# A minibinder against the strands and loops of a Runella DUF2442 protein

The surface covered by this 91-residue minibinder comprised strands and adjoining loops of a DUF2442 domain-containing protein from Runella, where hydrophobic side chains lay among acidic and other polar groups. The starting design met it mainly through its fourth and fifth helices. Nothing was assayed; all structures and effects on binding were predicted by a model.

Target sequence: MTQLQGYIGIQPTIKKIGFTSGGKMSVEFLDGRKIVTPLNRFPSIEKLSAQQRKAWQIIDGIMFSFVDCDEVYHISQLLGKDEFEK

Starting binder sequence: SKFEKLFDFEKLLDDEGLSYIEKFEKMAEYYAADGDEEKAGVVKQLKELIKDVPEKSQSKLFRVVYYAFLDKDPEEAEEAFKKFLKRIQNQ

The predicted pose of the binder on its target:
């Protein structure tokens, strides 16, 4: 256990991607956190078929895509962090 | 102004007048102009690796190198890129 609370200084790492019965995307991290998001801001994922969504790709633990998707997403896009400010 | 960046990733990404090879070239030019010769050199090397890769995959690979540079030093980013490239070539 650490003295710091929360995930300060912890690099999040993607474990897997899934989809809920309500059509939302679920991104699960190795540390047990899960982000569930609607797909309206991810049109390149939203247009994928159910079968295409099964072919998810995790890239270096910090990026994700799908075999038939021409977009690549960084973890920061899940929470709205502005990657140009890094 | 001096605060305007020579490189705007989203504008470069959206420029339909450029091939992805040309986009890699401009990314390398940006890093060289910013004084980051190590990133510029990595981008130039990676550009050579994608010349025979389909444009759809080049699109994904361009995004991968940019995003990897956000979190990694240039050597680590190059390794992440090459690992992904190998995976998509084996699909």
């Amino acid at each position: 256990m650490t003295q710091l609370q929360g995930y300060i200084g912890i690099q999040p790492t993607i474990k897997k991607i899934g989809f809920t019965s309500g059509g939302k995307m679920s991104v699960e991290f190795l540390d047990g956190r899960k982000i569930v998001t609607p797909l309206n801001r991810f049109p390149s994922i939203e247009k994928l078929s159910a079968q295409q969504r099964k072919a998810w790709q995790i890239i270096d633990g910090i990026m994700f895509s799908f075999v038939d998707c021409d977009e690549v997403y960084h973890i920061s896009q899940l929470l709205g962090k502005d990657e140009f400010e890094k | 102004s001096k605060f305007e960046k020579l490189f705007d990733f989203e504008k470069l990404l959206d420029d339909e007048g450029l091939s992805y090879i040309e986009k890699f070239e401009k990314m390398a030019e940006y890093y060289a102009a910013d004084g980051d010769e190590e990133k510029a050199g990595v981008v130039k090397q990676l550009k050579e690796l994608i010349k025979d890769v389909p444009e759809k995959s080049q699109s994904k690979l361009f995004r991968v190198v940019y995003y990897a540079f956000l979190d990694k030093d240039p050597e680590e980013a190059e390794e992440a890129f090459k690992k992904f490239l190998k995976r998509i070539q084996n699909q």

Each trial introduced mutations into the best binder so far, the incumbent, and was compared with it. Mutations were carried forward only where stated.

## Helix 4 and its neighbours

Trial 1 concerned E10I+K60V+R63K: predicted binding worsened. Binder K60 had hydrogen-bonded to target Q57, S65 and the backbone of F66 and C69, whereas valine merely rested against target D70 and V72. Binder K63 preserved the salt bridge to target E71, and position 10 made no persistent contact. Losing the lysine's hydrogen bonds was a plausible cause, though not an isolated one.

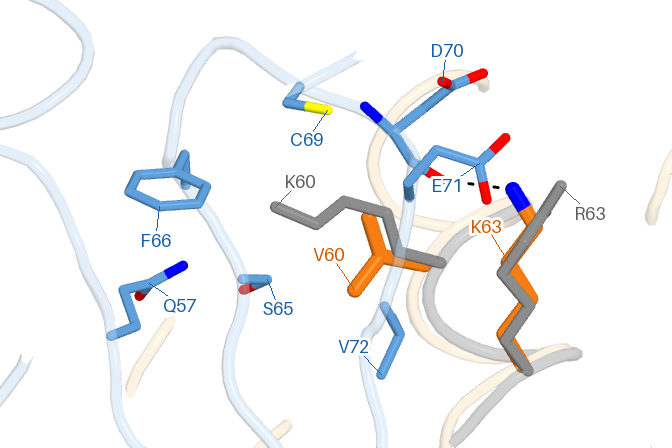
K60V+R63K near target Q57, S65, E71 and V72, with old side chains gray, new ones orange and target residues blue. In every panel, a dashed line is a polar contact in that particular model; some don't hold up in repeat predictions, and the text doesn't count them.

Introduced in trial 2, Y67F was roughly neutral for predicted binding. The ring still lay against target M63, V72, Y73 and H74, so the hydroxyl and its hydrogen bond to target Q77 appeared dispensable.

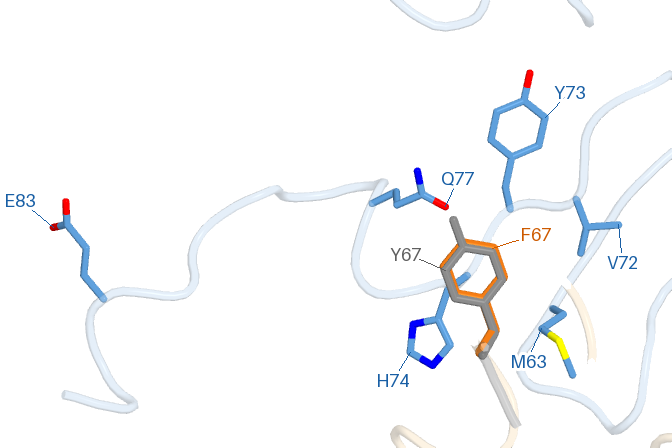
Y67F among target M63, V72, Y73, H74 and Q77.

In trial 3, Y67F+K72Y+F84Y was modelled as probably indistinguishable from the incumbent. Binder Y72 replaced a salt bridge to target D60 with hydrogen bonds and reached target I62, while binder K83 formed its own salt bridge to that aspartate. Binder Y84 stayed against target I59 and hydrogen-bonded to Q57, and binder F67 kept its packing. These exchanges brought no evident net benefit.

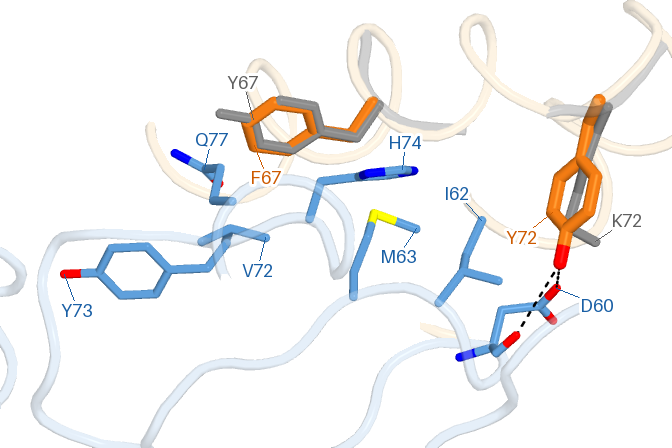
Y67F+K72Y beside target D60, I62, M63 and H74.

With Y20T+Y67F+L70I, in trial 4, the binder was predicted to hold the target about as firmly. Binder F67 again preserved the ring's packing, and position 20 had no lasting contact before or after. Binder L70 had only grazed target H74, so little was apparently lost when isoleucine made no regular contact.

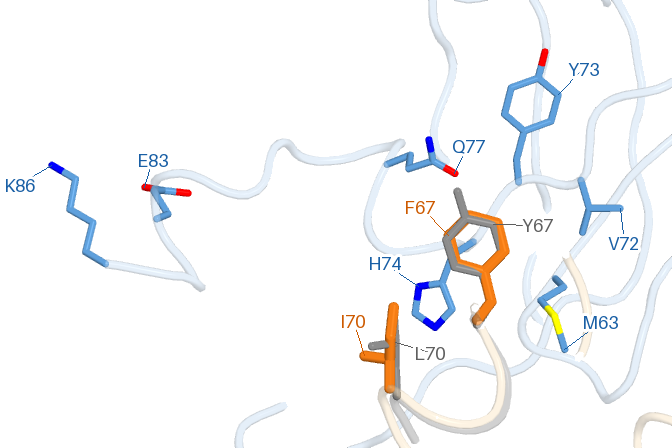
Y67F+L70I near target M63, V72, Y73 and H74.

The computed effect of K5E+K60Q+R87N on binding, in trial 5, was strongly negative. The variant could not be placed reliably, leaving its contacts unknown. Beforehand, binder K5 had no stable contact, R87 bonded to the backbone of target I58, and K60 supplied its hydrogen-bond network. Neutral glutamine may have substituted poorly for lysine beside an acidic loop, but the other mutations could have contributed.

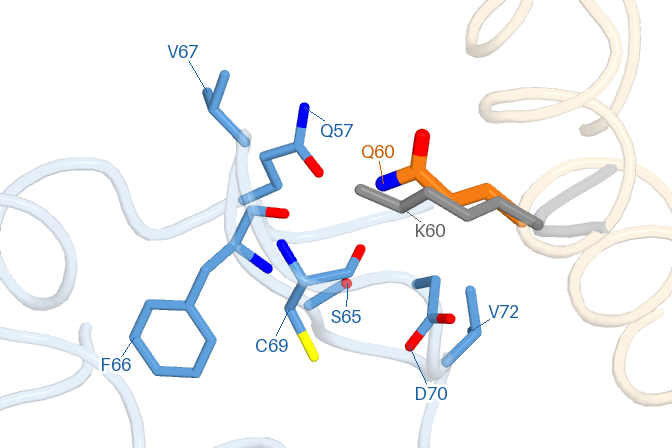
K60Q, with the variant laid onto the earlier design's pose, near target Q57, S65, F66 and C69.

## The hydrophobic patch and its rim

In trial 6, F84V greatly decreased predicted affinity. Binder F84 had leaned on target I59, and with valine no dependable bound arrangement emerged. The short, branched side chain may have failed to reach the target strand, or supported helix 5 less well.

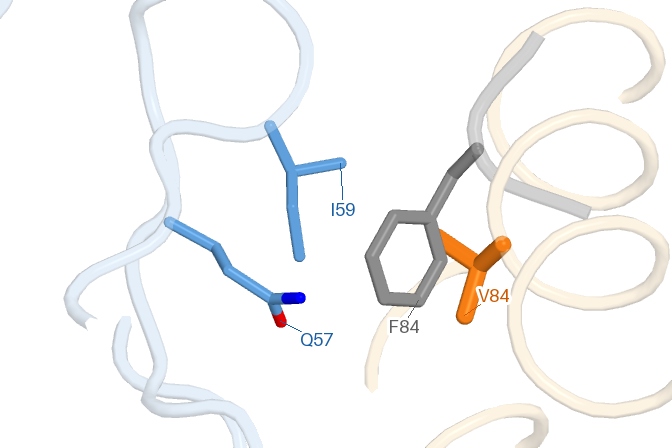
F84V beside target Q57 and I59.

Trial 7 examined L70I: predicted binding held. Where leucine had brushed target H74, isoleucine settled against target H74, E83 and F84, while binder Y67 lost its hydrogen bond to target Q77. The extra peripheral contact yielded no clear advantage.

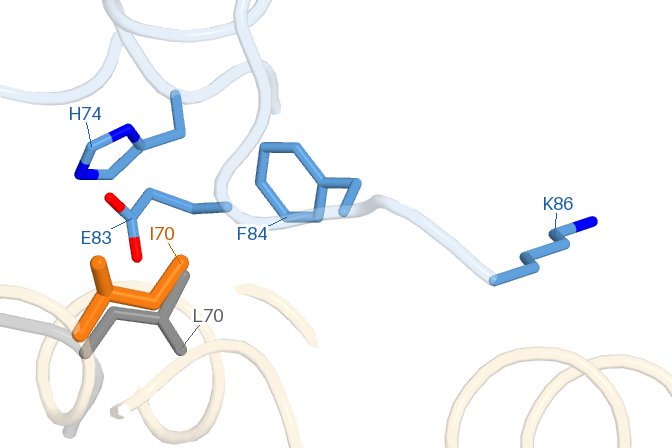
L70I near target H74, E83, F84 and K86.

Introduced in trial 8, K56M+Y67F+F84Y was an improvement for predicted binding, and the variant became the incumbent. Binder position 56 exchanged a salt bridge with target D68 for packing against D70. Binder F67 retained the ring's packing, and Y84 added contact and a hydrogen bond with target Q57 without leaving I59. Exposed salt bridges often contribute little because water competes for both charges, which could make methionine a reasonable exchange. The aromatic mutations had been neutral alongside K72Y, but K56M was never tested alone, so the gain belonged to the combination.

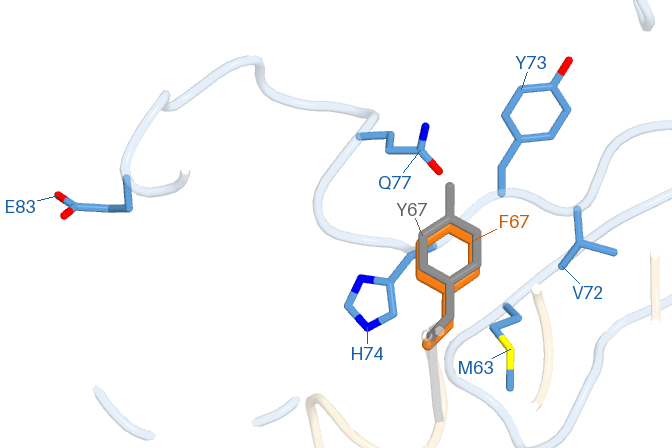
Y67F against target M63, V72, Y73 and H74.

## Along the acidic loop

In trial 9, F3E+R63K+F67Y was computed to be probably level with the incumbent. Binder position 3 lost its contact with target E85. Binder K63 kept the salt bridge to target E71 and added a hydrogen bond to the backbone of D70, while binder Y67 occupied the same patch as phenylalanine. Both conservative exchanges seemed tolerated.

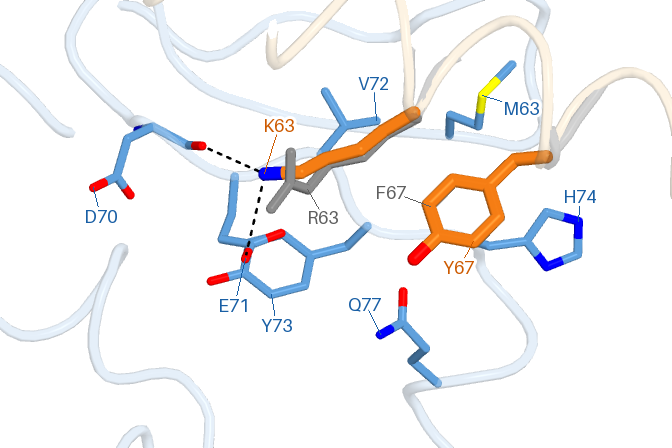
R63K+F67Y near target M63, D70, E71, V72 and H74.

With R63H, in trial 10, the binder was predicted to hold the target more firmly, and the mutation was carried forward. Histidine remained against target E71 and V72, with a hydrogen bond to E71 replacing the salt bridge. Binder M56 gained contact with target C69, while binder K60 lost its bond to target S65. A compact ring may have fitted this loop better than flexible arginine, giving up less motion on binding.

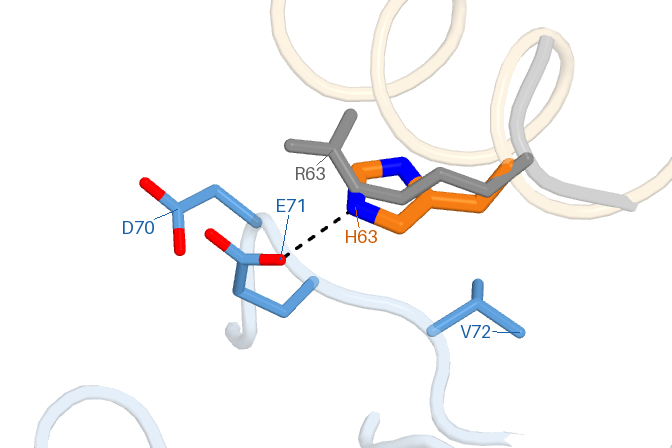
R63H beside target D70, E71 and V72.

The modelled effect of L13M+K60M+L70M on binding, in trial 11, was strongly negative. No trustworthy placement was obtained. Binder L13 and L70 had only skimmed target E71 and H74, respectively, whereas binder K60 had hydrogen-bonded to target Q57 and the backbone of F66. Methionine cannot donate such bonds, which again implicated the lysine without isolating it.

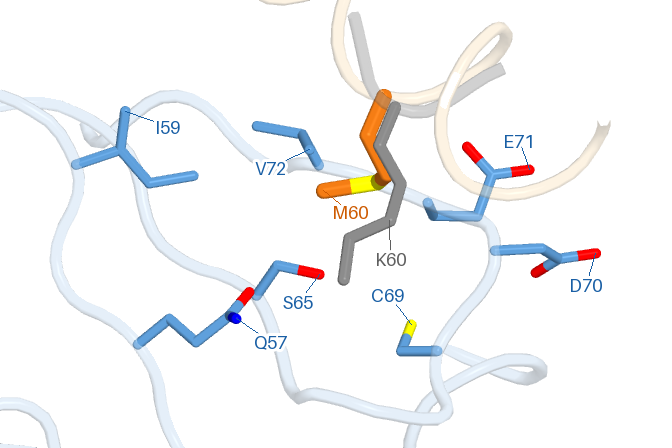
K60M, with the variant laid onto the earlier design's pose, near target Q57, S65, D70 and V72.

## The edges of the interface

Trial 12 concerned L70I in the updated incumbent: predicted binding held. A glancing contact with target H74 became fuller packing, again without apparent benefit.

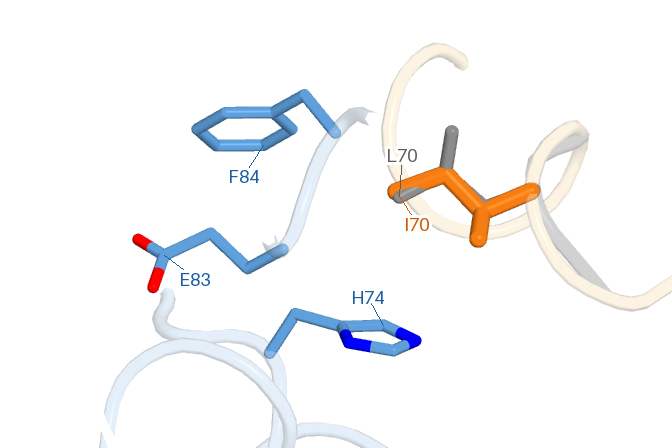
L70I beside target H74, E83 and F84.

Introduced in trial 13, R87V was approximately neutral for computed binding. The hydrogen bond to the backbone of target I58 disappeared, and valine scarcely reached target Q57. That bond seemed expendable, although a new contact between binder Q91 and target V67 may have compensated.

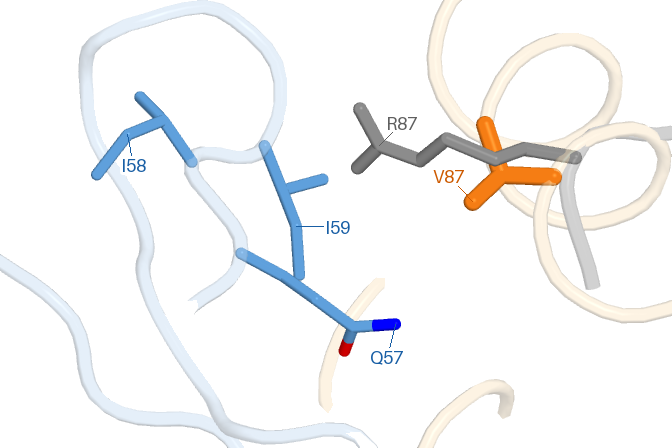
R87V near target Q57, I58 and I59.

In trial 14, E16P was predicted to bind far more loosely than the incumbent. Neither residue at this binder loop position contacted the target persistently, and binder Y84 lost its packing against target Q57. The contacts did not explain so large a decline. Proline restricts the backbone and might have distorted the binder's fold.

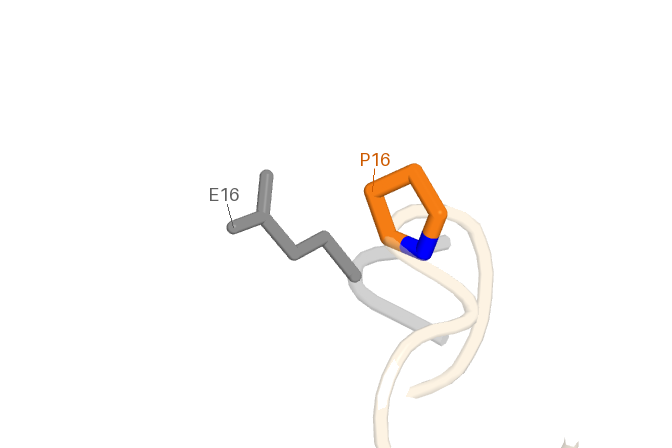
E16P, with the old binder laid onto the new pose and no target residue close enough to be drawn.

## Across the target's loops and strands

With H63Q+L70I+D71E, in trial 15, the binder was expected to hold the target less firmly. Binder Q63 hydrogen-bonded to the backbone of target D70 and V72 instead of to E71. Binder E71 kept the aspartate's bond to target H74 but lost contact with I62, and binder I70 made no lasting contact. Binder S59 also lost its bond to the backbone of target D70, and binder F67 parted from target Y73. Helix 4 may have sat differently, though no single mutation could be blamed.

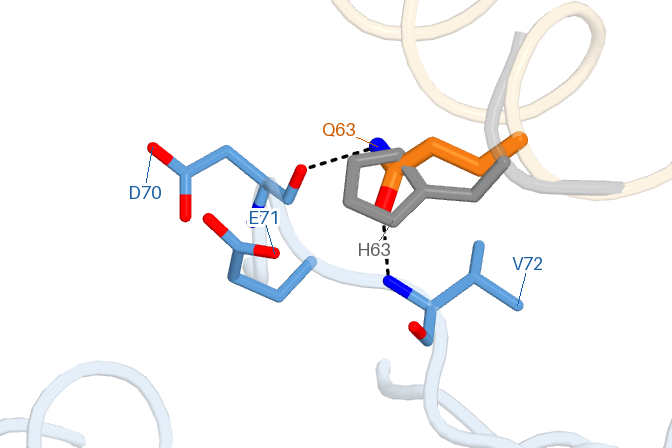
H63Q beside target D70, E71 and V72.

The predicted effect of K72H on binding, in trial 16, was about neutral. Histidine stayed against target D60 and replaced the salt bridge with a hydrogen bond. As with tyrosine earlier, a polar partner for this aspartate seemed sufficient.

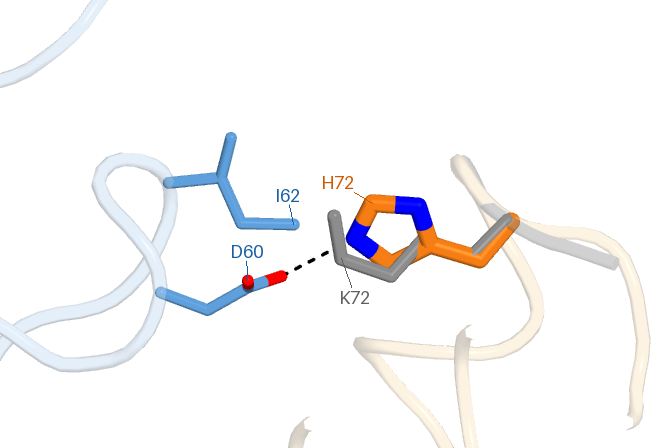
K72H near target D60 and I62.

In trial 17, A80L sharply decreased modelled affinity. Alanine had sat against target D60, but leucine made no sustained contact. Binder D71 lost its hold on target I62 and H74, and binder Y84 its packing against target Q57. The larger side chain probably did not fit at this close approach and displaced neighbouring parts of the interface.

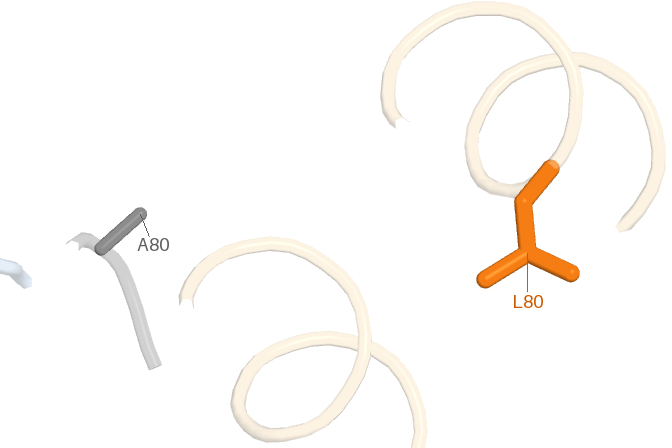
A80L, with the old binder laid onto the new pose and no target residue near enough to be shown.

Trial 18 examined F67I: predicted binding worsened greatly. Isoleucine still touched target M63, V72 and H74 but no longer Y73, and binder D71 lost contact with target I62. Since phenylalanine and tyrosine had performed alike, this patch appeared to need a broad aromatic ring beyond simple hydrophobicity.

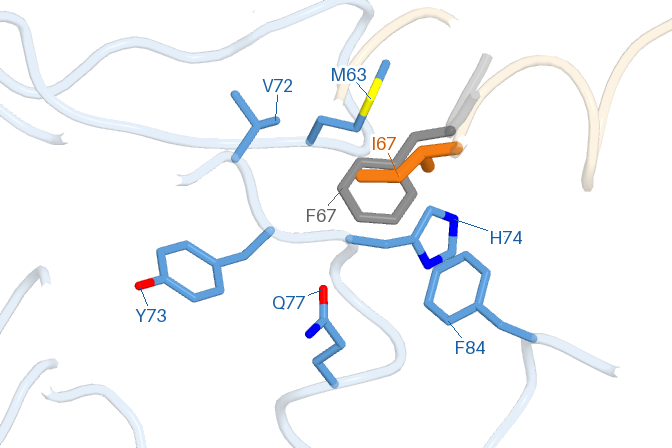
F67I among target M63, V72, Y73 and H74.

In trial 19, V53L+H63K+L70I was modelled as probably looser than the incumbent. Binder K63 formed a salt bridge with target E71 but lacked histidine's packing against it. Binder M56 lost contact with target C69, while binder K60 regained its bond to target S65. Binder position 53 had no regular contact, and I70 only brushed target H74 and K86. The result agreed with a preference for histidine at position 63, although an effect of V53L could not be excluded.

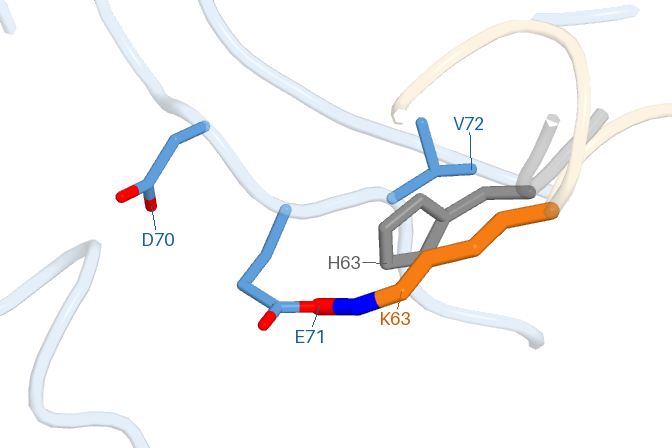
H63K beside target D70, E71 and V72.

## The whole interface

The best design came from trial 10 and carried K56M+R63H+Y67F+F84Y. It was predicted to bind far better than the starting design, and its interface was modelled with confidence.

Final binder sequence: SKFEKLFDFEKLLDDEGLSYIEKFEKMAEYYAADGDEEKAGVVKQLKELIKDVPEMSQSKLFHVVYFAFLDKDPEEAEEAFKKYLKRIQNQ

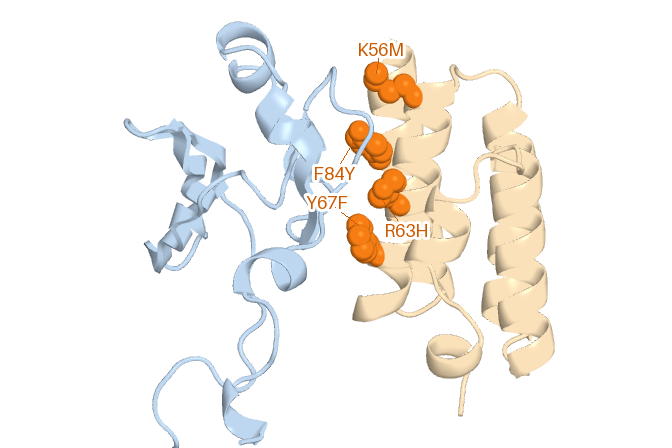
The final complex, with the target pale blue, the binder pale orange and side chains that differ from the start as orange spheres.

The predictions favored a hydrophobic centre with an aromatic ring at binder position 67, over target M63, V72, Y73 and H74, and another at binder position 84, over target I59. Phenylalanine or tyrosine served at either, with tyrosine at 84 also bonding to target Q57. Binder V64, never varied, covered target I59, M63 and V72, and a small residue was preferred at binder position 80, against target D60.

Around that centre, the favored binder had lysine at 60 donating hydrogen bonds to target Q57 and the backbone of F66, and histidine at 63 against target E71 and V72. It also had methionine at 56 along target D68 to D70, and aspartate at 71 beside target I62 and H74. The evidence for binder positions 56, 60 and 71 came only from combined mutations, while positions 70, 72 and 87 tolerated the single substitutions tried. Despite the target's acidic loops, salt bridges were not consistently preferred to close packing and hydrogen bonds. The predictions argued against branched aliphatic replacements for the aromatic rings, added bulk at binder position 80, proline in the binder loop at 16, and combinations that removed binder K60.